The target was a helix-turn-helix domain-containing protein from Actinomycetes.

Target sequence: MYHSAIKNLMPDARRQLASRLRAMRLARFLTQHDLSERSGLGRATIARIEAGVTAPRMRTVRALAQALDVAPGELVPDPESLWREGL

Starting antibody Fv, with the heavy and light chains each numbered sequentially: VH: EVQLVESGGGLVQPGGSLRLSCAASGYTFSGYVMNWVRQAPGKGLEWMGWIGGGDGSTIYADSVKGRFTFSLDTSKSTAYLQMNSLRAEDTAVYYCARDPNYNDGSYWGQGTLVTVSS VL: DIQMTQSPSSLSASVGDRVTITCKASQNVNDELAWYQQKPGKAPKALIYSADNLQSGVPYRFSGSGSGTDFTLTISSLQPEDFATYYCQQQHDLPLTFGQGTKVEIK

Co-folded model of the target and the binder:
Amino acid sequence: MYHSAIKNLMPDARRQLASRLRAMRLARFLTQHDLSERSGLGRATIARIEAGVTAPRMRTVRALAQALDVAPGELVPDPESLWREGL
Amino acid sequence: EVQLVESGGGLVQPGGSLRLSCAASGYTFSGYVMNWVRQAPGKGLEWMGWIGGGDGSTIYADSVKGRFTFSLDTSKSTAYLQMNSLRAEDTAVYYCARDPNYNDGSYWGQGTLVTVSS
Amino acid sequence: DIQMTQSPSSLSASVGDRVTITCKASQNVNDELAWYQQKPGKAPKALIYSADNLQSGVPYRFSGSGSGTDFTLTISSLQPEDFATYYCQQQHDLPLTFGQGTKVEIK
Repeated sequence: MYHSAIKNLMPDARRQLASRLRAMRLARFLTQHDLSERSGLGRATIARIEAGVTAPRMRTVRALAQALDVAPGELVPDPESLWREGL
Repeated sequence: EVQLVESGGGLVQPGGSLRLSCAASGYTFSGYVMNWVRQAPGKGLEWMGWIGGGDGSTIYADSVKGRFTFSLDTSKSTAYLQMNSLRAEDTAVYYCARDPNYNDGSYWGQGTLVTVSS
Repeated sequence: DIQMTQSPSSLSASVGDRVTITCKASQNVNDELAWYQQKPGKAPKALIYSADNLQSGVPYRFSGSGSGTDFTLTISSLQPEDFATYYCQQQHDLPLTFGQGTKVEIK
């Protein structure tokens, strides 16, 4: 079993992503369901990210950014803070 | 390694209350969602909801919303299920199950039996 | 809610057989599908996550495939310890939902 810190976003990075995502979603008056429809992501996936417990794939971050009309770097300023899903 | 141990099950009368515990070890508790799943005798699996290990956020299935409450004690790496207004149809084995993530799978406890009977 | 339908509901097979179980979602769930094994009187045990990723410690004779709505669990050569009930679960949308189960019995 891999230690979660080695294979996942650091807990602070996951909390920061959760906070940014929630803030951007609410600023646009979107429910999690609305964001799910816009992004093509599951509502469960969005709920997990906003709970700070998911290490999303890079393509998940891009889908969210596109749905919110922001650059991916606005959600994740340091891409190396993400789990290295493409390794 | 990863271990989940449920406890607190037993016999209770309809209308009664019971609190279940799920003690977790072998991983960073705050990094995962903890699910509650039940299985009535001879039946399939029913997802009841989850609680985020870090922020304590909860989602409840409609079948238990309003009657069941999830909570955490992060200092003990333990999740709790408070069950109120119990009915005969709540009779089941109750499991806690840690959510998977991209490169780490799901883990289940051995379950605890709740019997609701007059 | 996303409904998960497993086929078959039960099957009989001999040791050494190739066994295939299918799971169909009522809506797209991407690759967010898990497979579990449950033996009588025991807790479910995770086999596959994210449609095709083998859980650590699970024998290589188990494999998963599929995406979208159609998923398959395959046991390449059935062993005596594989007689159990198998469940799929979608992890895409809330509420999370399980298939009804597929019981694999000895022939």

All structures and changes in binding described here come from a model's predictions for each variant, and none was measured.

## Round 1

Heavy tyrosine 102 was changed to phenylalanine, and light leucine 94 to glutamate. Tyr102 had rested against target Glu85, and Leu94 against target Arg43 and Ala44. The modelled interface deteriorated sharply, and the starting design remained the template. The variant could not be placed reliably on the target. Putting a charge on a nonpolar contact may have cost more than removing a hydroxyl, but the swaps were not separated.

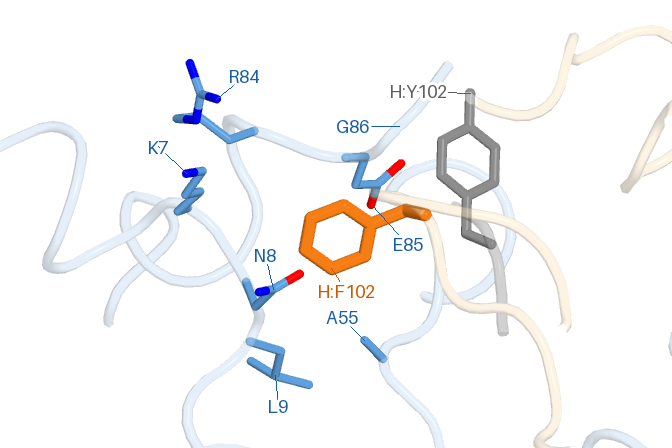
Heavy tyrosine 102 to phenylalanine near target Lys7, Ala55 and Glu85, with the old side chain gray, the new one orange and target residues blue. Each close-up shows one of several predicted models, with close polar atoms joined by dashes; the text counts only contacts that most of the models share.

## Round 2

Three swaps were combined: heavy glycine 31 to isoleucine, heavy aspartate 55 to tyrosine and light glutamate 32 to glutamine. Gly31 had grazed target Arg14 and Val53, Asp55 had lain against target Ala51, and Glu32 had hydrogen-bonded to target Thr45. This variant was predicted to bind more weakly and was dropped. Ile31 met Arg14 with a backbone hydrogen bond, and Tyr55 reached target Arg15, but Gln32 only brushed Thr45. The added contacts apparently did not offset the loss of that bond or of two negative charges facing an arginine-rich surface.

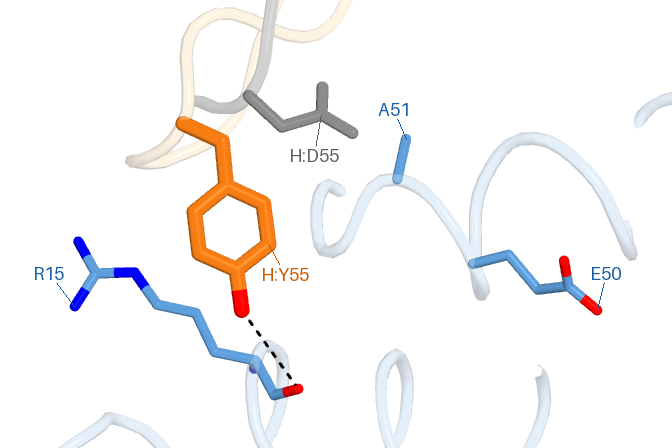
Heavy aspartate 55 to tyrosine, with target Arg15, Glu50 and Ala51.

## Round 3

Heavy serine 30, marginally in contact with target Val53, went to threonine. Light leucine 96, at the edge of target Ala44 and Arg48, went to proline. The modelled interface deteriorated, so the template stood. Neither new residue held a contact, and proline may also have constrained the backbone of CDR-L3.

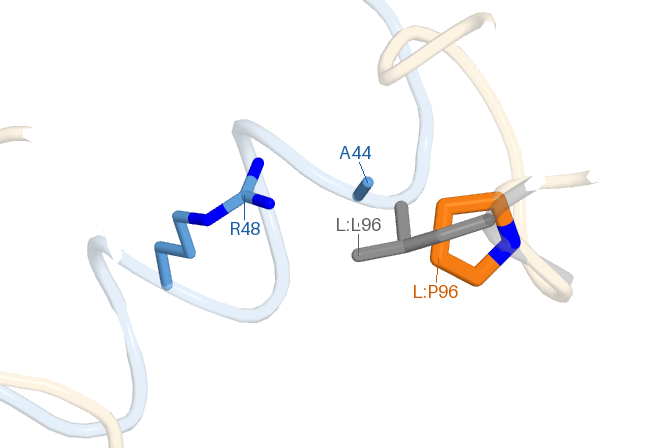
Light leucine 96 to proline, with target Ala44 and Arg48.

## Round 4

The sole swap was heavy aspartate 104 to arginine, at a CDR-H3 position with no stable target contact. Predicted binding was essentially unchanged, and the swap was not kept. Arg104 also stayed clear of the target, although heavy Tyr102 picked up target Leu87. Charge at this position seemed to matter little.

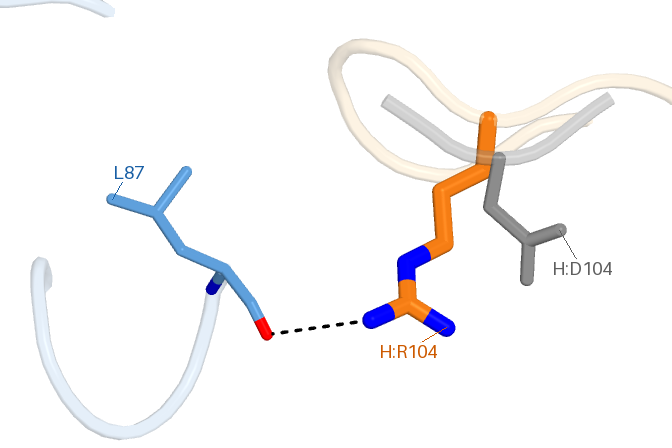
Heavy aspartate 104 to arginine, with target Leu87 and the earlier binder superimposed on the new pose.

## Round 5

Heavy glycine 54, which made no lasting contact from CDR-H2, was changed to isoleucine. The modelled interface held level, leaving the template in place. Ile54 leaned on target Arg15 while neighbouring heavy Asp55 lost target Ala51, so one peripheral contact had probably been traded for another.

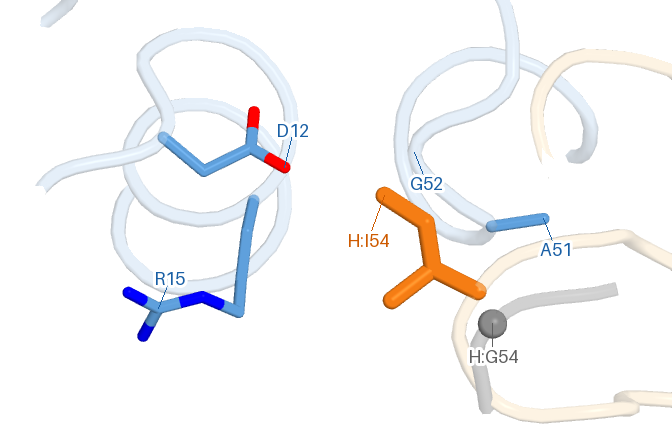
Heavy glycine 54 to isoleucine, with target Asp12, Arg15 and Ala51.

## Round 6

Heavy aspartate 104 to isoleucine was paired with light leucine 94 to glutamate. Only Leu94 had touched the target, at Arg43 and Ala44. Much weaker binding was predicted, and both swaps were discarded. No dependable pose emerged. Because Glu94 was shared with round 1 and position 104 had tolerated arginine, glutamate was the likelier cause: even beside Arg43, a carboxylate may be a poor cover for the methyl group of Ala44.

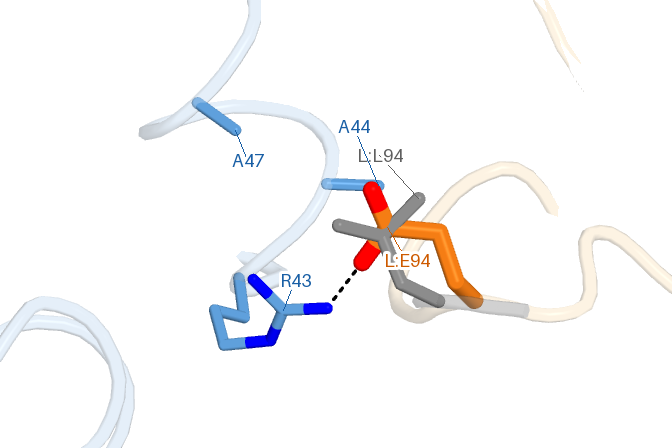
Light leucine 94 to glutamate, with target Arg43, Ala44 and Ala47.

## Round 7

This round changed heavy tyrosine 32 to alanine, heavy asparagine 101 to serine and light aspartate 31 to serine. Tyr32 had skimmed target Asn8 and Val53, Asn101 had no regular partner, and Asp31 had formed salt bridges with target Arg57 and Arg59. The modelled interface deteriorated and the template was retained. The pose moved, Ala32 kept only a faint contact with Val53, and neither serine engaged the target. Losing both salt bridges was the most plausible explanation, though it was not tested alone.

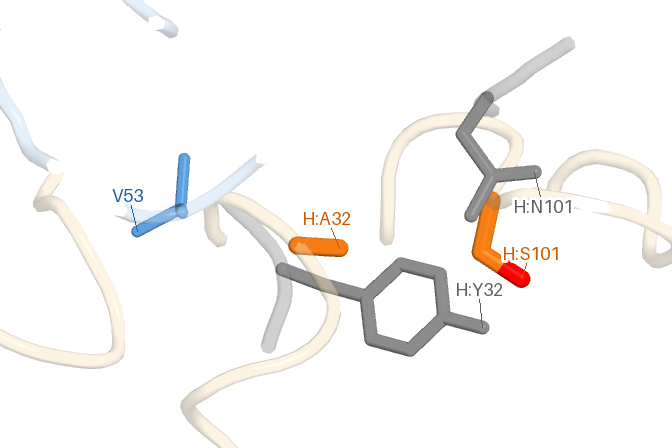
Heavy tyrosine 32 to alanine and asparagine 101 to serine, with target Val53 and the earlier binder superimposed on the new pose.

## Round 8

The swaps were heavy tryptophan 50 to isoleucine and heavy aspartate 104 to leucine. Trp50 had spanned target Ala44, Ala47 and Arg48, whereas Asp104 lay off the interface. The variant was predicted to bind far more weakly and was set aside. Its placement on the target was uncertain. Isoleucine probably could not replace the broad indole ring across this helix face, although a contribution from Leu104 was not excluded.

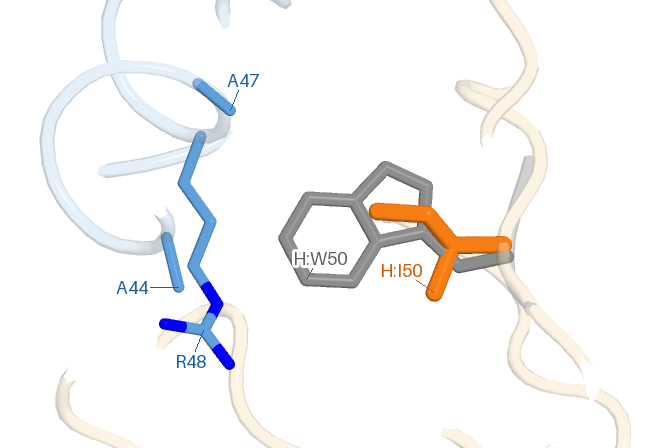
Heavy tryptophan 50 to isoleucine, superimposed on the template's pose, with target Ala44, Ala47 and Arg48.

## Round 9

Heavy glycine 53 to isoleucine came with heavy asparagine 103 to leucine. Neither old residue had contacted the target consistently. Predicted binding weakened, and neither swap was adopted. Ile53 found no partner and Leu103 just reached target Ala55, so the contacts did not explain the decline.

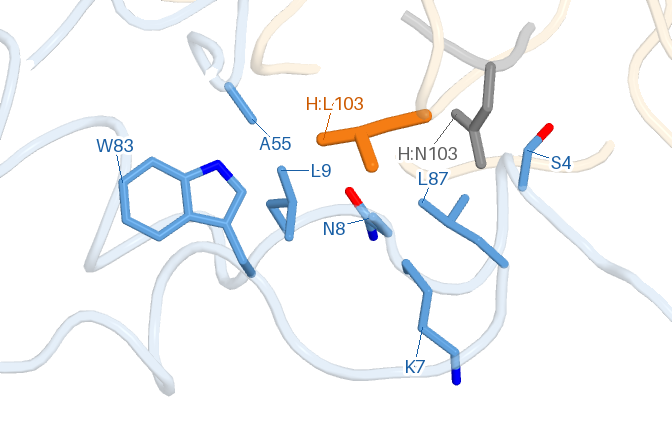
Heavy asparagine 103 to leucine, with target Lys7, Ala55 and Trp83.

## Round 10

Heavy glycine 31 to tryptophan, heavy tyrosine 107 to phenylalanine and light leucine 94 to tyrosine were tried together. Gly31 had been loosely associated with target Arg14 and Val53, Tyr107 had no stable contact, and Leu94 had covered target Arg43 and Ala44. A large deterioration of the modelled interface followed, and the template stayed. Trp31 made a backbone hydrogen bond to Arg14, Phe107 remained unengaged, and Tyr94 sat on target Ala44 and Ala47. The pose shifted, however, and heavy Trp50 lost all its helix contacts. Either the bulk of Trp31 or the hydroxyl-bearing ring of Tyr94 could have displaced it.

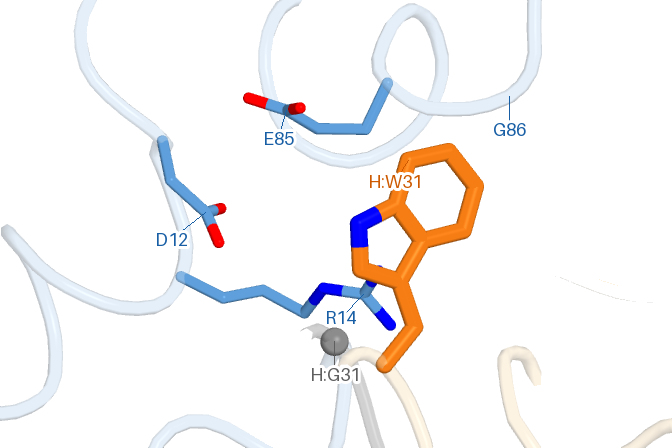
Heavy glycine 31 to tryptophan, with target Asp12, Arg14 and Glu85.

## Round 11

Light leucine 96, which lightly touched target Ala44 and Arg48, was changed to lysine. The variant was predicted to bind much more weakly and was not carried forward. Lys96 put a positive charge close to Arg48, making repulsion the likely cause. Even a marginal contact position could evidently matter when it faced this arginine.

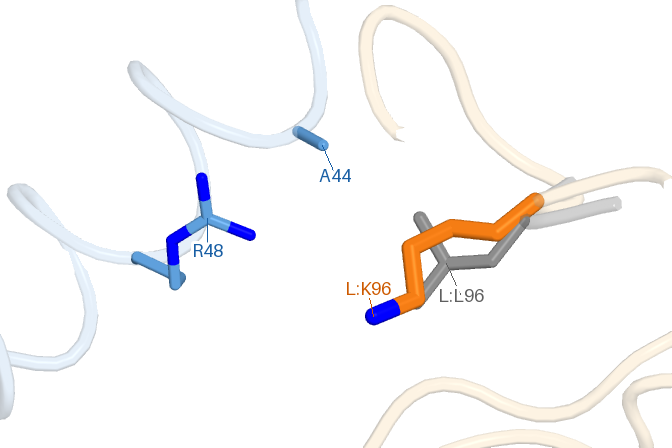
Light leucine 96 to lysine, with target Ala44 and Arg48.

## Round 12

The single swap was heavy valine 33 to leucine, where CDR-H1 met target Val53. The modelled interface improved, and this variant became the template. Leu33 kept Val53 and also reached target Arg48. Its extra carbon probably filled space between the two without adding charge.

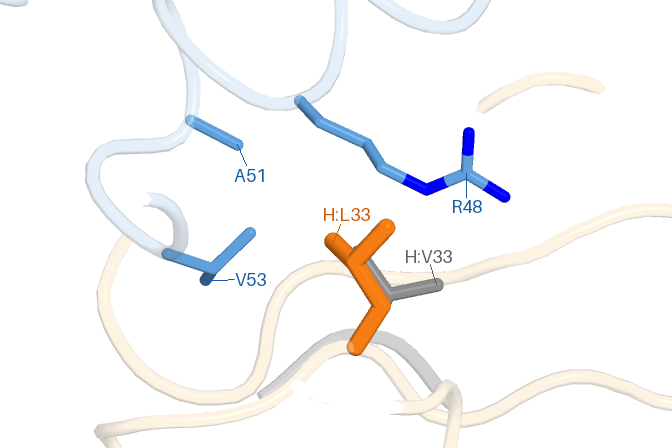
Heavy valine 33 to leucine, with target Arg48, Ala51 and Val53.

## Round 13

Heavy aspartate 99 to asparagine was combined with light leucine 94 to phenylalanine. Asp99 had formed a salt bridge with target Arg48. Leu94 had lain against target Arg43 and Ala44, with a backbone hydrogen bond to Arg43. Tighter binding was predicted, and both swaps entered the template. Phe94 preserved those contacts and extended to target Ala47. Asn99 only grazed Arg48, but light Glu32 took over the salt bridge. Wider nonpolar coverage with a replacement partner for Arg48 could account for the gain, though neither swap was tested alone.

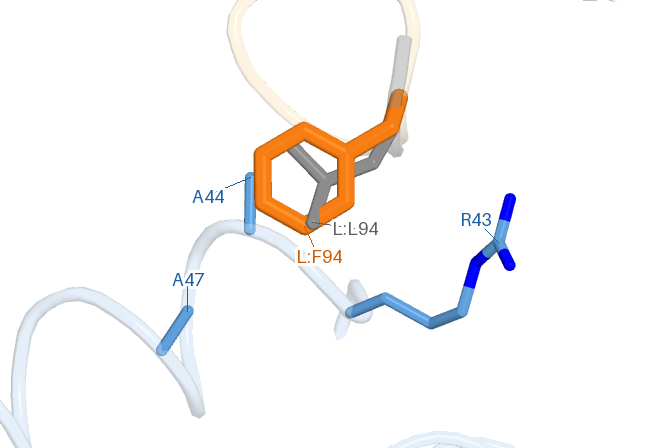
Light leucine 94 to phenylalanine, with target Arg43, Ala44 and Ala47.

## Round 14

The swaps were heavy leucine 33 to proline, heavy tyrosine 102 to tryptophan and light leucine 96 to lysine. Leu33 had bridged target Arg48 and Val53, while Tyr102 and Leu96 had brushed target Ala55 and Ala44, respectively. The modelled interface deteriorated severely, and the round 13 template was kept. The model settled on no reliable arrangement. Lys96 had been damaging alone and may have sufficed, leaving the effects of Pro33 and Trp102 unresolved.

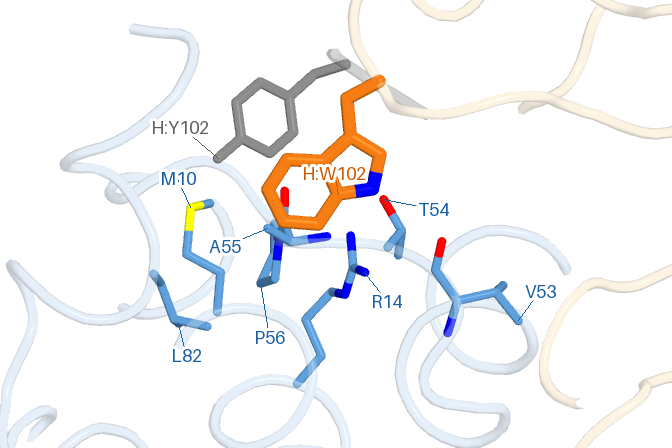
Heavy tyrosine 102 to tryptophan, superimposed on the template's pose, with target Arg14, Val53 and Ala55.

## Round 15

Heavy leucine 33 was changed to tyrosine, and light phenylalanine 94 back to leucine. Leu33 had contacted target Arg48 and Val53, and Phe94 target Arg43, Ala44 and Ala47. This pair was predicted to bind far more weakly and was rejected. Tyr33 added target Ala51, but Leu94 and heavy Trp50 both lost Ala47, and light Asp93 lost its packing and salt bridge with Arg43. Since leucine had served at position 94 earlier, an oversized Tyr33 may have compounded the reversion.

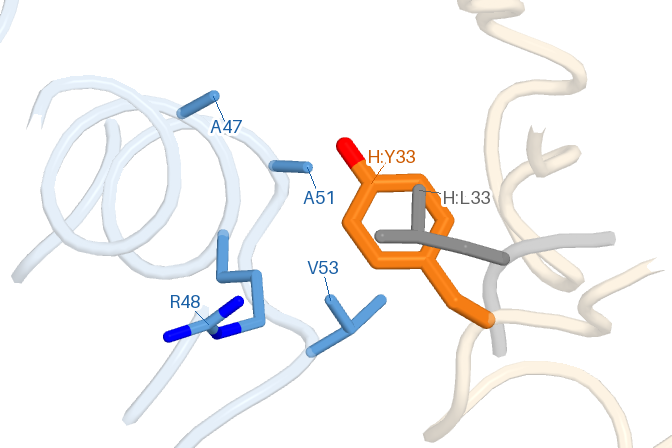
Heavy leucine 33 to tyrosine, with target Ala47, Arg48, Ala51 and Val53.

## Round 16

Heavy glycine 52 went to valine, light glutamate 32 to glutamine and light histidine 92 to serine. Gly52 had no persistent contact. Glu32 had hydrogen-bonded to target Thr45 and paired with target Arg48. His92 had rested on target Gly42, with backbone-to-backbone hydrogen bonds to target Arg43 and Ala44. The modelled interface improved, and all three swaps joined the template.

In a shifted pose, Val52 covered target Ala51, Gln32 hydrogen-bonded to Arg48, and Ser92 added a backbone bond to Thr45. New hydrogen bonds also linked the backbone of heavy Gly31 to target Arg14, heavy Asn99 to the backbone of target Val53, and light Asn30 to that of target Gly40. This wider network may have compensated for the lost salt bridge. Gln32 had also appeared in the weaker variant of round 2, so its value may depend on context.

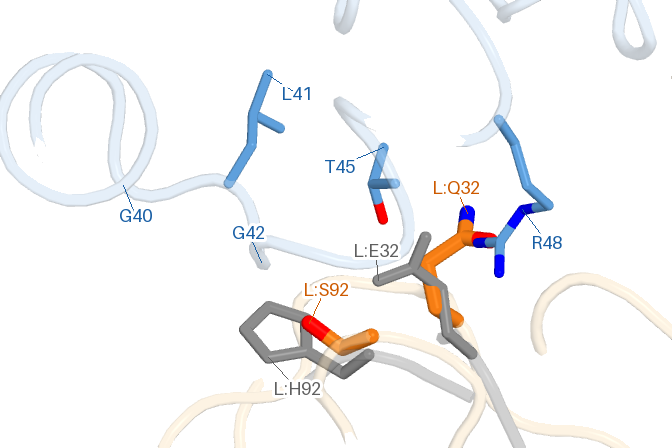
Light histidine 92 to serine and glutamate 32 to glutamine, with target Gly42, Thr45 and Arg48.

## Round 17

Light serine 92, whose backbone bonded to target Arg43, Ala44 and Thr45, was returned to histidine. Predicted binding scarcely moved, and serine was retained. His92 gave up Thr45 but lay against target Leu41 and Gly42, hydrogen-bonding to the Gly42 backbone. Heavy Gly31 lost its bond to target Arg14, and heavy Leu33 lost target Arg48. These changes apparently balanced, suggesting that the previous gain owed more to heavy Val52, light Gln32 or both.

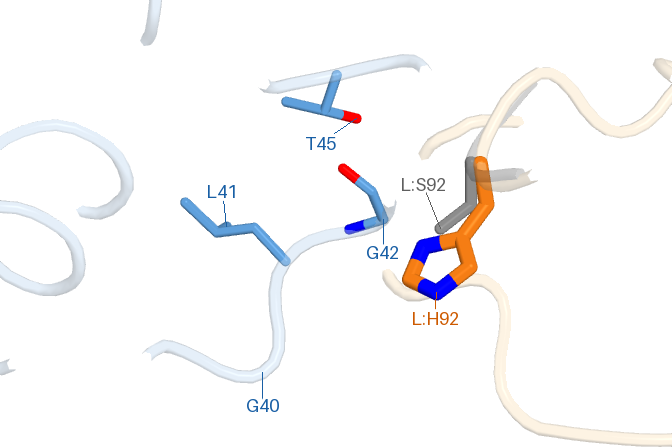
Light serine 92 to histidine, with target Leu41, Gly42 and Thr45.

## What the predictions favored

The best design was that of round 16, which had a confidently modelled interface and was predicted to bind far more tightly than the start. It carried heavy Leu33, Val52 and Asn99 and light Gln32, Ser92 and Phe94.

Final sequence: VH: EVQLVESGGGLVQPGGSLRLSCAASGYTFSGYLMNWVRQAPGKGLEWMGWIVGGDGSTIYADSVKGRFTFSLDTSKSTAYLQMNSLRAEDTAVYYCARNPNYNDGSYWGQGTLVTVSS VL: DIQMTQSPSSLSASVGDRVTITCKASQNVNDQLAWYQQKPGKAPKALIYSADNLQSGVPYRFSGSGSGTDFTLTISSLQPEDFATYYCQQQSDFPLTFGQGTKVEIK

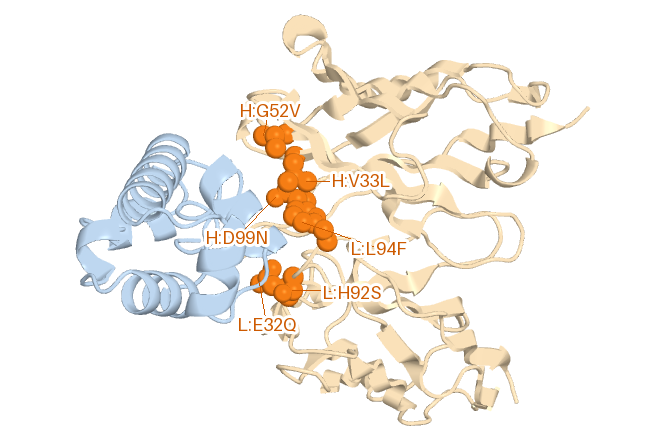
The final complex, with the target pale blue, the binder pale orange and side chains that differ from the start as orange spheres.

The predictions favored nonpolar coverage of the target helix around Ala44, Ala47, Arg48 and Ala51, with broad rings at heavy 50 and light 94 and moderate aliphatic side chains at heavy 33 and 52. Light 92 bonded to the start of that helix through its backbone and accepted serine or histidine.

Target Arg48 was served by hydrogen bonds from light Gln32 and the backbone of light Gln91, without needing a salt bridge. Acidic residues suited the other arginines: light Asp31 for Arg57 and Arg59, light Asp52 for Arg57, and light Asp93 for Arg43. Heavy Asn99 and Asn101 supplied hydrogen bonds to the target backbone at Val53 and Ala55, while heavy Tyr102 lay against target Lys7, Ala55 and Trp83.

The predictions most clearly disfavored a positive charge at light 96, beside target Arg48. On the less direct evidence of combined swaps, they also argued against glutamate or tyrosine at light 94, a smaller residue at heavy 50, tyrosine at heavy 33, added bulk at heavy 31 and removal of the acid at light 31.